# Redesigning a nanobody against a bacterial DUF2190 protein

The starting design is a nanobody that sits across strands and loops of a bacterial DUF2190 family protein, using all three of its CDR loops and part of its framework.

Target sequence: MANNFIQPGQVLTLTAPAGGVVSGGGYLVGDLFAVALHKAEAGDAFEGQLTGVWSLPKTSAQAWTEGAKIYWDGSKATTVSTDNTLIGHAAAAAVNPSGTGLVRLSA

Starting nanobody: QVQLQESGGGLVQAGGSLRLSCTTSGRTSGILDDSWFRQAPGEEREFVGAILVNSGITYYADSVKGRFTISRDNAKNTFYLQMNSLKTEDTAVYYCAAQVLLDLRSLKRKVYWGQGTQVTVSS

The predicted pose of the binder on its target:
Amino acid sequence: MANNFIQPGQVLTLTAPAGGVVSGGGYLVGDLFAVALHKAEAGDAFEGQLTGVWSLPKTSAQAWTEGAKIYWDGSKATTVSTDNTLIGHAAAAAVNPSGTGLVRLSA
Amino acid sequence: QVQLQESGGGLVQAGGSLRLSCTTSGRTSGILDDSWFRQAPGEEREFVGAILVNSGITYYADSVKGRFTISRDNAKNTFYLQMNSLKTEDTAVYYCAAQVLLDLRSLKRKVYWGQGTQVTVSS
Repeated sequence: MANNFIQPGQVLTLTAPAGGVVSGGGYLVGDLFAVALHKAEAGDAFEGQLTGVWSLPKTSAQAWTEGAKIYWDGSKATTVSTDNTLIGHAAAAAVNPSGTGLVRLSA
Repeated sequence: QVQLQESGGGLVQAGGSLRLSCTTSGRTSGILDDSWFRQAPGEEREFVGAILVNSGITYYADSVKGRFTISRDNAKNTFYLQMNSLKTEDTAVYYCAAQVLLDLRSLKRKVYWGQGTQVTVSS
């Protein structure tokens, strides 16, 4: 075991972006994607979960296959990679249309 | 089984308001989100908005953002679509839907649909 371990890293204290964060919402801090574990105002610290399976808003007119790469477009999970940030993989299939999808976040 | 019933549709003048209700009955445990969709004649069903049941987070299609609001009354197993500043383009059959997590281990889900309610916005 290396001596440079600091912390597990599945939860980080992050700075809430413009508009603040609400509990259960997905947010990008730089290229890190986190689900906020509590409410925080813009510029305040919040605890962000970087791992696990979460129900997130998705592009409605889009089917997902189990295991598909999932990206974040700033507000929704999508299979479209162009100009979007990879956040994980579909933990289950999702029908077209549907409002949310289950995403296993990449740790 | 989950059953959904919309109510509150009708005819309204442009610029007016209308509130739709969707009552959920049967098995209500495991609901991930409650949502509204709409379908105009000759068009595909389009997403209007949703509320994530556990977090209360709402989100909306761009075409309705700022005009429509979704809310949920957990005690009544009912969720609502408040439609303000209605436009003739909002004319459609509105459907409510619930996505239910049937099995936590397999993550099997099913979407249940209401039968739809007509909203007509006249000029």

Residues are numbered sequentially along each chain, not by an antibody scheme. The binder's Asp33 (CDR1) and Gln99 (CDR3) hydrogen-bond to target Thr100, while Leu52 and Tyr59 (CDR2) lean against it. In CDR3, Leu107 and Arg109 meet target Leu102. From the framework, Phe37 and Trp113 rest on target Pro97.

All structures and binding changes here come from a structure prediction model's assessment of each variant, not from measurement.

Trial 1. What does Leu32Ile + Leu52Ile do? Result: Predicted affinity is lower than for the starting design. Isoleucine has the same atoms as leucine but branches nearer the backbone. In CDR2, Ile52 gives up the packing on target Thr100 and only grazes target Ser55, while CDR1 residue 32 makes little contact either way. The lost packing may be the cost, although binder Tyr59 gains a hydrogen bond to the Thr100 backbone.

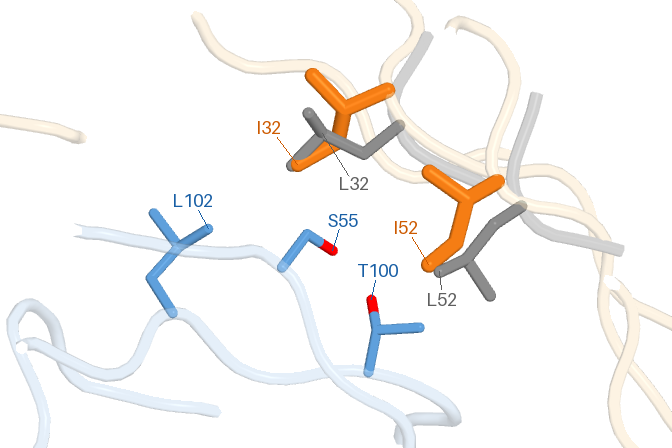
Leu32Ile + Leu52Ile near target Ser55, Thr100 and Leu102, with old side chains in gray, new ones in orange and target residues in blue. Here and below, any dashes link polar atoms that lie close in one sampled model; the text counts only contacts that most of the models share.

Trial 2. How does Gln99His + Arg109Phe fare in CDR3? Result: The pair is predicted to be very damaging. Gln99 hydrogen-bonds to the side chain and backbone of target Thr100, and Arg109 to the backbone of target Ala93. Rigid rings may be unable to replace those links, but the variant cannot be placed reliably, so its contacts are unknown.

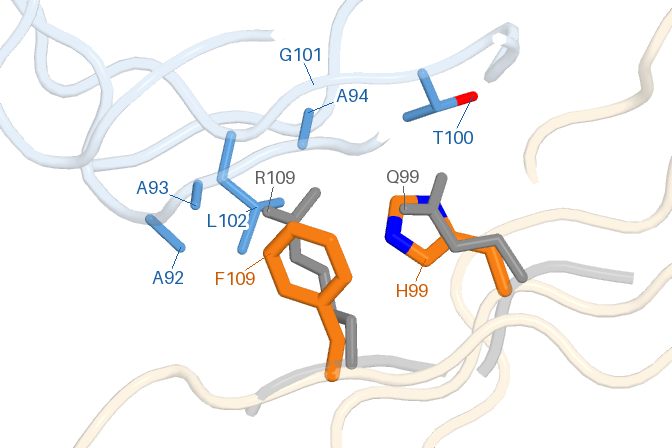
Gln99His + Arg109Phe beside target Ala92 to Ala94 and Thr100 to Leu102.

Trial 3. What comes of Ser55Lys + Gln99Ile? Result: This variant is predicted to bind worse. The binder's Ser55, in CDR2, only brushes target Ser23 and Gly24, whereas Gln99 bonds to target Thr100 in a way an isoleucine side chain cannot. That makes position 99 a plausible cause, though the new pose is too uncertain to tell.

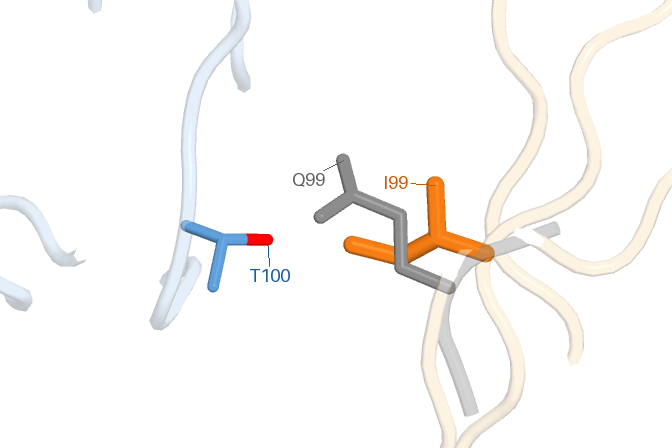
Gln99Ile next to target Thr100.

Trial 4. What is the effect of Asp33Asn + Gln99Arg? Result: The predicted effect is strongly negative. Both original residues hydrogen-bond to target Thr100. Removing a negative charge and adding a long, positive side chain may upset this polar cluster, but no dependable pose emerges to show how.

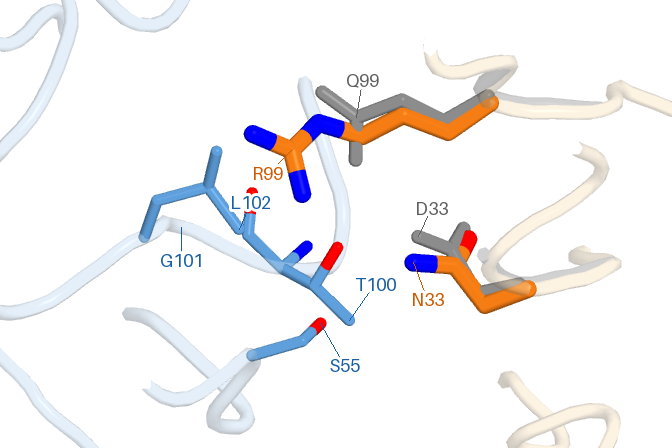
Asp33Asn + Gln99Arg laid onto the earlier design's pose, with target Ser55, Thr100, Gly101 and Leu102.

Trial 5. What happens with Leu52Met + Lys108Ser? Result: Predicted affinity is higher, and both substitutions are carried forward. Where Leu52 packs only against target Thr100, the longer, more flexible methionine also lies along target Ser55, Leu56 and Pro57. Binder Leu32 settles onto Thr100 and binder Ser55 onto target Gly24, though Gln99 loses its bond to the Thr100 side chain. CDR3 residue 108 has no lasting contact in either form, so methionine is the likelier contributor.

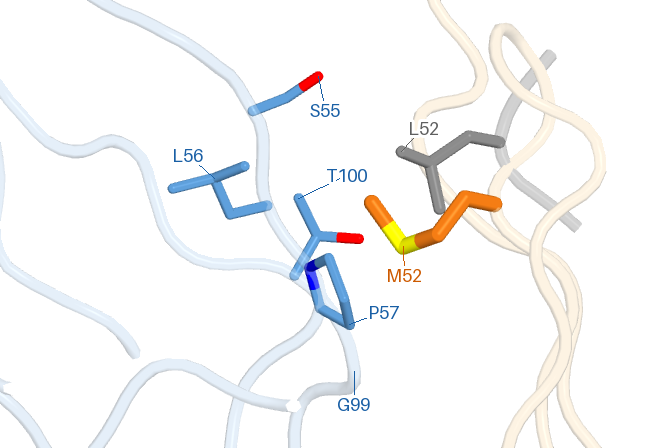
Leu52Met among target Ser55, Leu56, Pro57, Gly99 and Thr100.

Trial 6. How does Leu32Tyr + Arg109Glu compare with the best design so far? Result: It is predicted to bind much worse. Leu32 rests on target Thr100, and Arg109 engages target Ala93, Ala94 and Leu102, but neither replacement keeps a stable contact. The pose shifts, with binder Tyr59 leaving target Gly99. Tyrosine may be too bulky at 32, and glutamate's charge probably suits the nonpolar patch opposite 109 poorly.

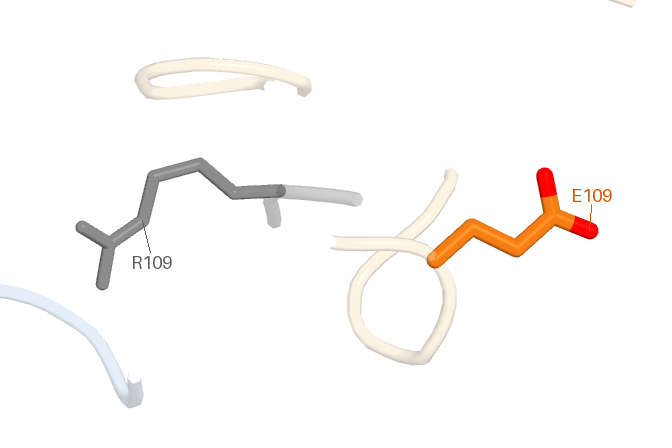
Arg109Glu with the old binder laid onto the new pose, and no target residue near enough to draw.

Trial 7. What about Asp33Leu + Leu101Val? Result: Predicted affinity is far lower. Asp33 hydrogen-bonds to the backbone and side chain of target Thr100, a job that leucine's hydrocarbon side chain cannot do. CDR3's Leu101 merely skims target Leu102, so suspicion falls on position 33, although there is no trustworthy pose to check.

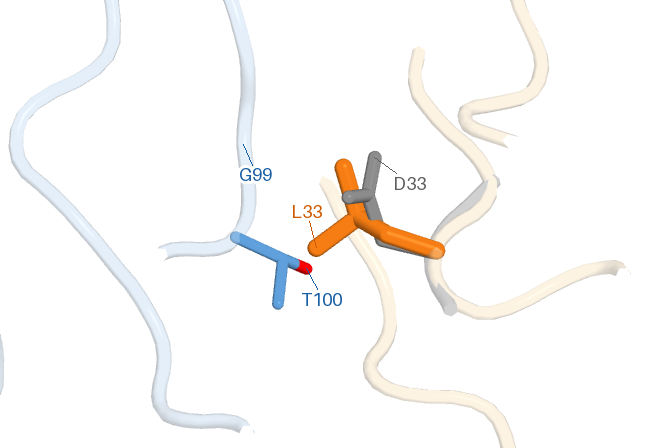
Asp33Leu laid onto the earlier design's pose, beside target Gly99 and Thr100.

Trial 8. Where does Leu32Ile + Leu107Phe lead? Result: The combination is predicted to be highly damaging. Binder Leu32 lies on target Thr100, and binder Leu107 fits against target Ala91, Ala92 and Leu102. An aromatic ring might crowd that patch, but the variant's placement is uncertain and either substitution could be responsible.

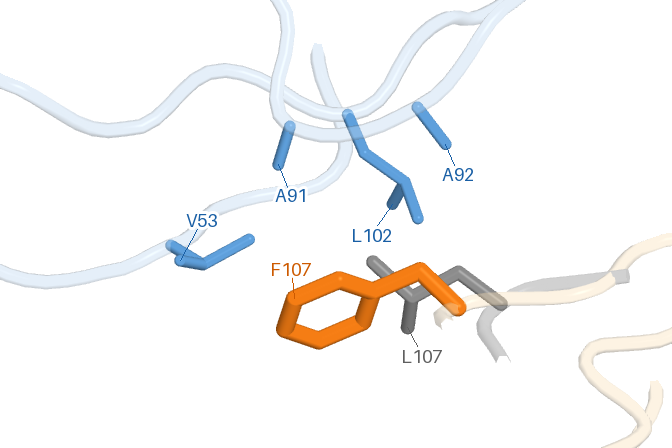
Leu107Phe near target Val53, Ala91, Ala92 and Leu102.

Trial 9. What does Asn54Phe + Arg109Tyr do? Result: The pair is predicted to be advantageous and joins the best design so far. In CDR2, Asn54 hardly reaches target Ser55, whereas Phe54 rests on target Gly24, whose lack of a side chain can let a ring approach the backbone. Tyr109 gives up arginine's packing on target Leu102 but extends the backbone hydrogen bonding from target Ala93 to Ala94 and Val95. Binder Gln99 also gains a bond to target Gly99. Either substitution could account for the gain.

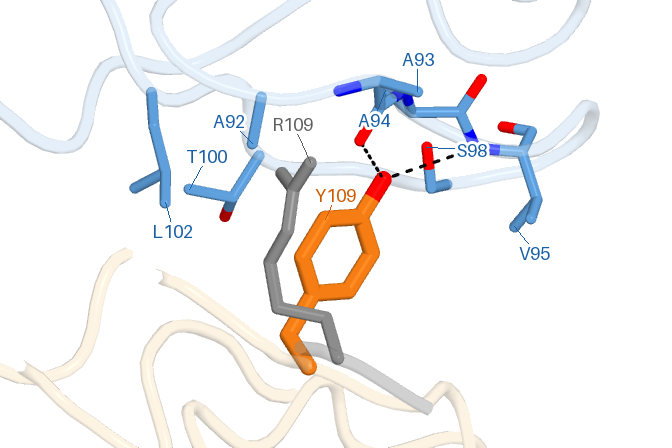
Arg109Tyr alongside target Ala92 to Val95, Ser98, Thr100 and Leu102.

Trial 10. How does the design respond to Gln99Phe + Tyr109Met? Result: The predicted effect is negative. Phe99 touches target Ser98 instead of bonding to the backbone of target Gly99 and Thr100. Met109 trades the bonds to target Ala93 through Val95 for packing on Leu102. Binder Trp113 also comes off target Pro97, and the new nonpolar contacts apparently do not make up for these losses.

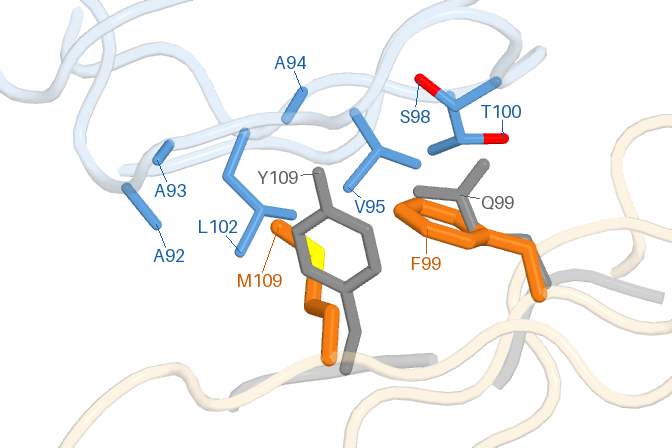
Gln99Phe + Tyr109Met with target Ala92 to Val95, Ser98, Thr100 and Leu102.

Trial 11. What follows from Leu101Lys + Tyr109Asn? Result: The variant is predicted to bind far worse. The short Asn109 loses tyrosine's hold on the target's Ala93 to Val95 loop and only grazes target Leu102. Lys101 brings a charge but finds no steady partner on the target. This part of CDR3 seems to be left with little to grip.

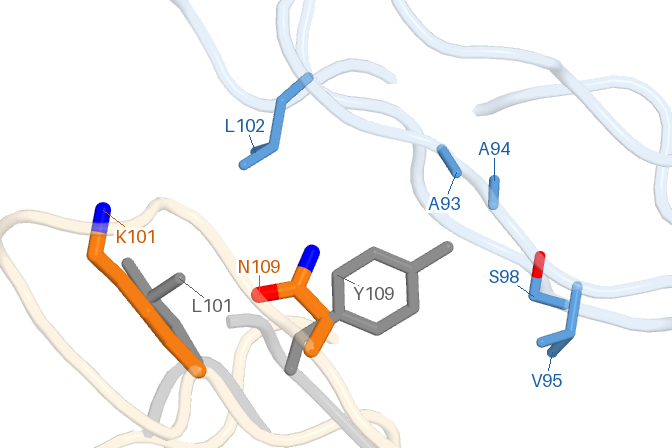
Leu101Lys + Tyr109Asn near target Ala93 to Val95, Ser98 and Leu102.

Trial 12. What happens with Phe54Asn + Arg105Asp? Result: Predicted affinity is much lower. Returning to asparagine at 54 removes the packing on target Gly24, which suggests that the ring is useful. CDR3 residue 105 has no stable target contact before or after, so the contacts cannot explain any effect of its charge reversal.

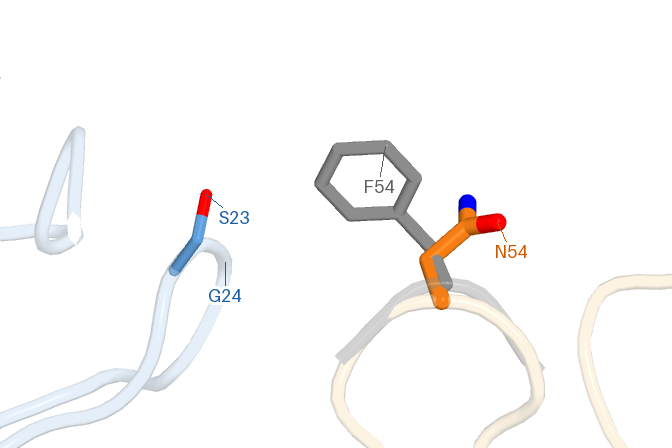
Phe54Asn beside target Ser23 and Gly24.

Trial 13. How does Asp33Glu + Phe54Met fare? Result: These substitutions are predicted to be severely damaging. Glu33 still bonds to the side chain of target Thr100 but no longer to its backbone, and binder Leu32 and Met52 both lose their packing on that threonine. Met54 does not keep the contact with target Gly24. Glutamate's extra carbon may push a snug cluster apart, with the missing ring adding to the cost.

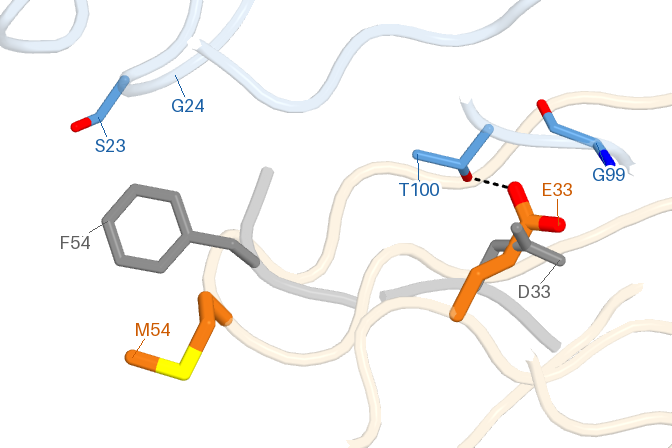
Asp33Glu + Phe54Met with target Ser23, Gly24, Gly99 and Thr100.

Trial 14. What is the effect of Met52Val + Leu107Phe? Result: The predicted effect is large and negative. Valine is probably too short to span target Leu56, Pro57 and Thr100 as Met52 does, and phenylalanine may not fit where Leu107 meets target Ala91 and Leu102. Without a reliable pose, both ideas remain inferences.

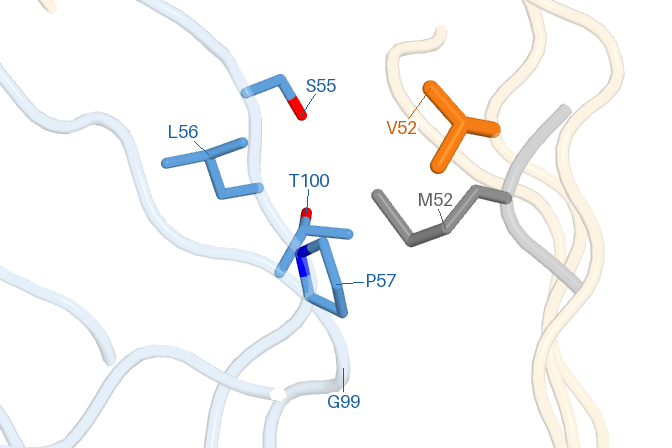
Met52Val among target Ser55, Leu56, Pro57, Gly99 and Thr100.

Trial 15. What comes of Gly30Asn + Tyr109Leu? Result: The variant is predicted to bind better, and both substitutions are kept. Leu109 abandons tyrosine's hydrogen bonds to target Ala93 through Val95 and packs against target Leu102, while CDR1 residue 30 makes no steady contact either way. Two leucines can make a good hydrophobic match, but Met109 reaches the same residue in the unfavorable pair of trial 10. The contacts alone do not explain the gain.

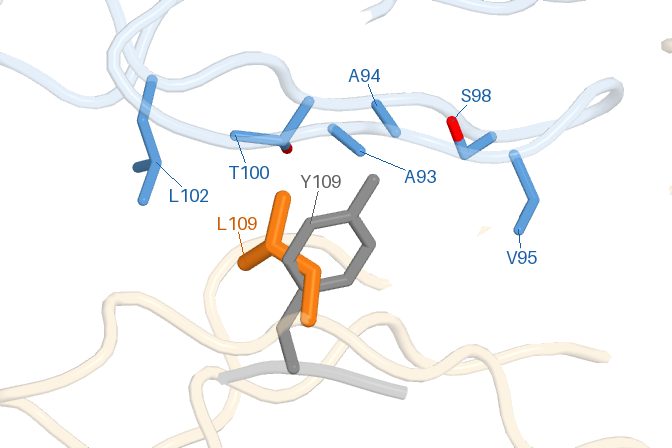
Tyr109Leu near target Ala93 to Val95, Ser98, Thr100 and Leu102.

Trial 16. What does Leu32Ile + Ile57Val do? Result: Predicted affinity is far lower. Ile32 stays on target Thr100 but loses target Ser55. In CDR2, the shorter Val57 only brushes target Val22, where isoleucine packs, and binder Gln99 loses its packing on Thr100. Even conservative substitutions seem able to loosen this fit.

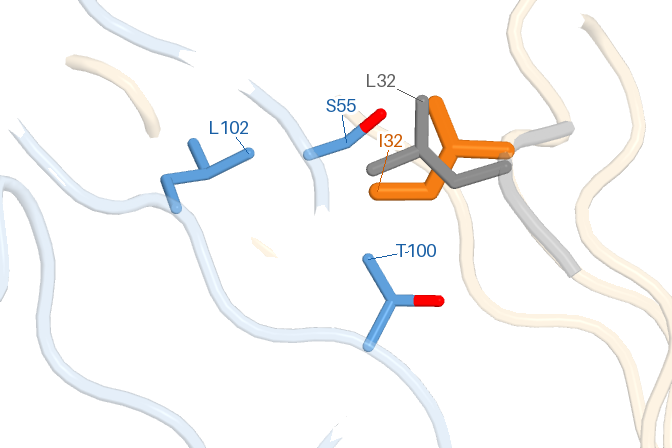
Leu32Ile beside target Ser55, Thr100 and Leu102.

The best design overall comes from trial 15. It carries Gly30Asn + Leu52Met + Asn54Phe + Lys108Ser + Arg109Leu and is predicted to bind far better than the starting nanobody.

Final sequence: QVQLQESGGGLVQAGGSLRLSCTTSGRTSNILDDSWFRQAPGEEREFVGAIMVFSGITYYADSVKGRFTISRDNAKNTFYLQMNSLKTEDTAVYYCAAQVLLDLRSLSLKVYWGQGTQVTVSS

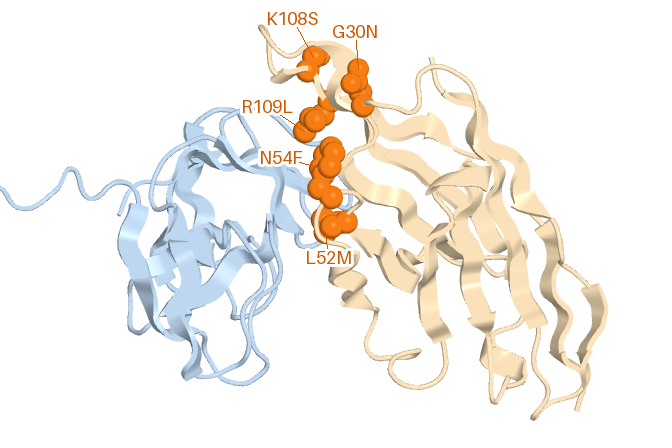
The whole final complex, with the target in pale blue, the binder in pale orange and side chains that differ from the start as orange spheres.

What does this target want from a binder? Substitutions come in pairs throughout, so lessons about single positions are inferences. The predictions favor a compact polar center, with binder Asp33 and Gln99 hydrogen-bonding to target Thr100. Around it they favor aliphatic side chains of the right reach: Leu32 on target Ser55 and Thr100, Met52 on target Pro57, Ile57 on target Val22, and Leu107 and Leu109 on target Leu102. Tyrosine at 109 also appears in a favorable pair, bonding to the target's loop backbone instead. Phenylalanine looks preferable at binder position 54, though it is not among the final design's firm contacts.

Several aromatic residues of the binder support the interface but are never varied. Tyr59 bonds to the backbone of target Lys58 and Gly99, Phe37 and Trp113 rest on target Pro97, and Phe47 lies on target Ser60.

The predictions argue against replacing the binder's Asp33, Gln99 or Leu32, even with close relatives. They also disfavor the variants with isoleucine or valine at 52, valine at 57, phenylalanine at 107, and glutamate or asparagine at 109.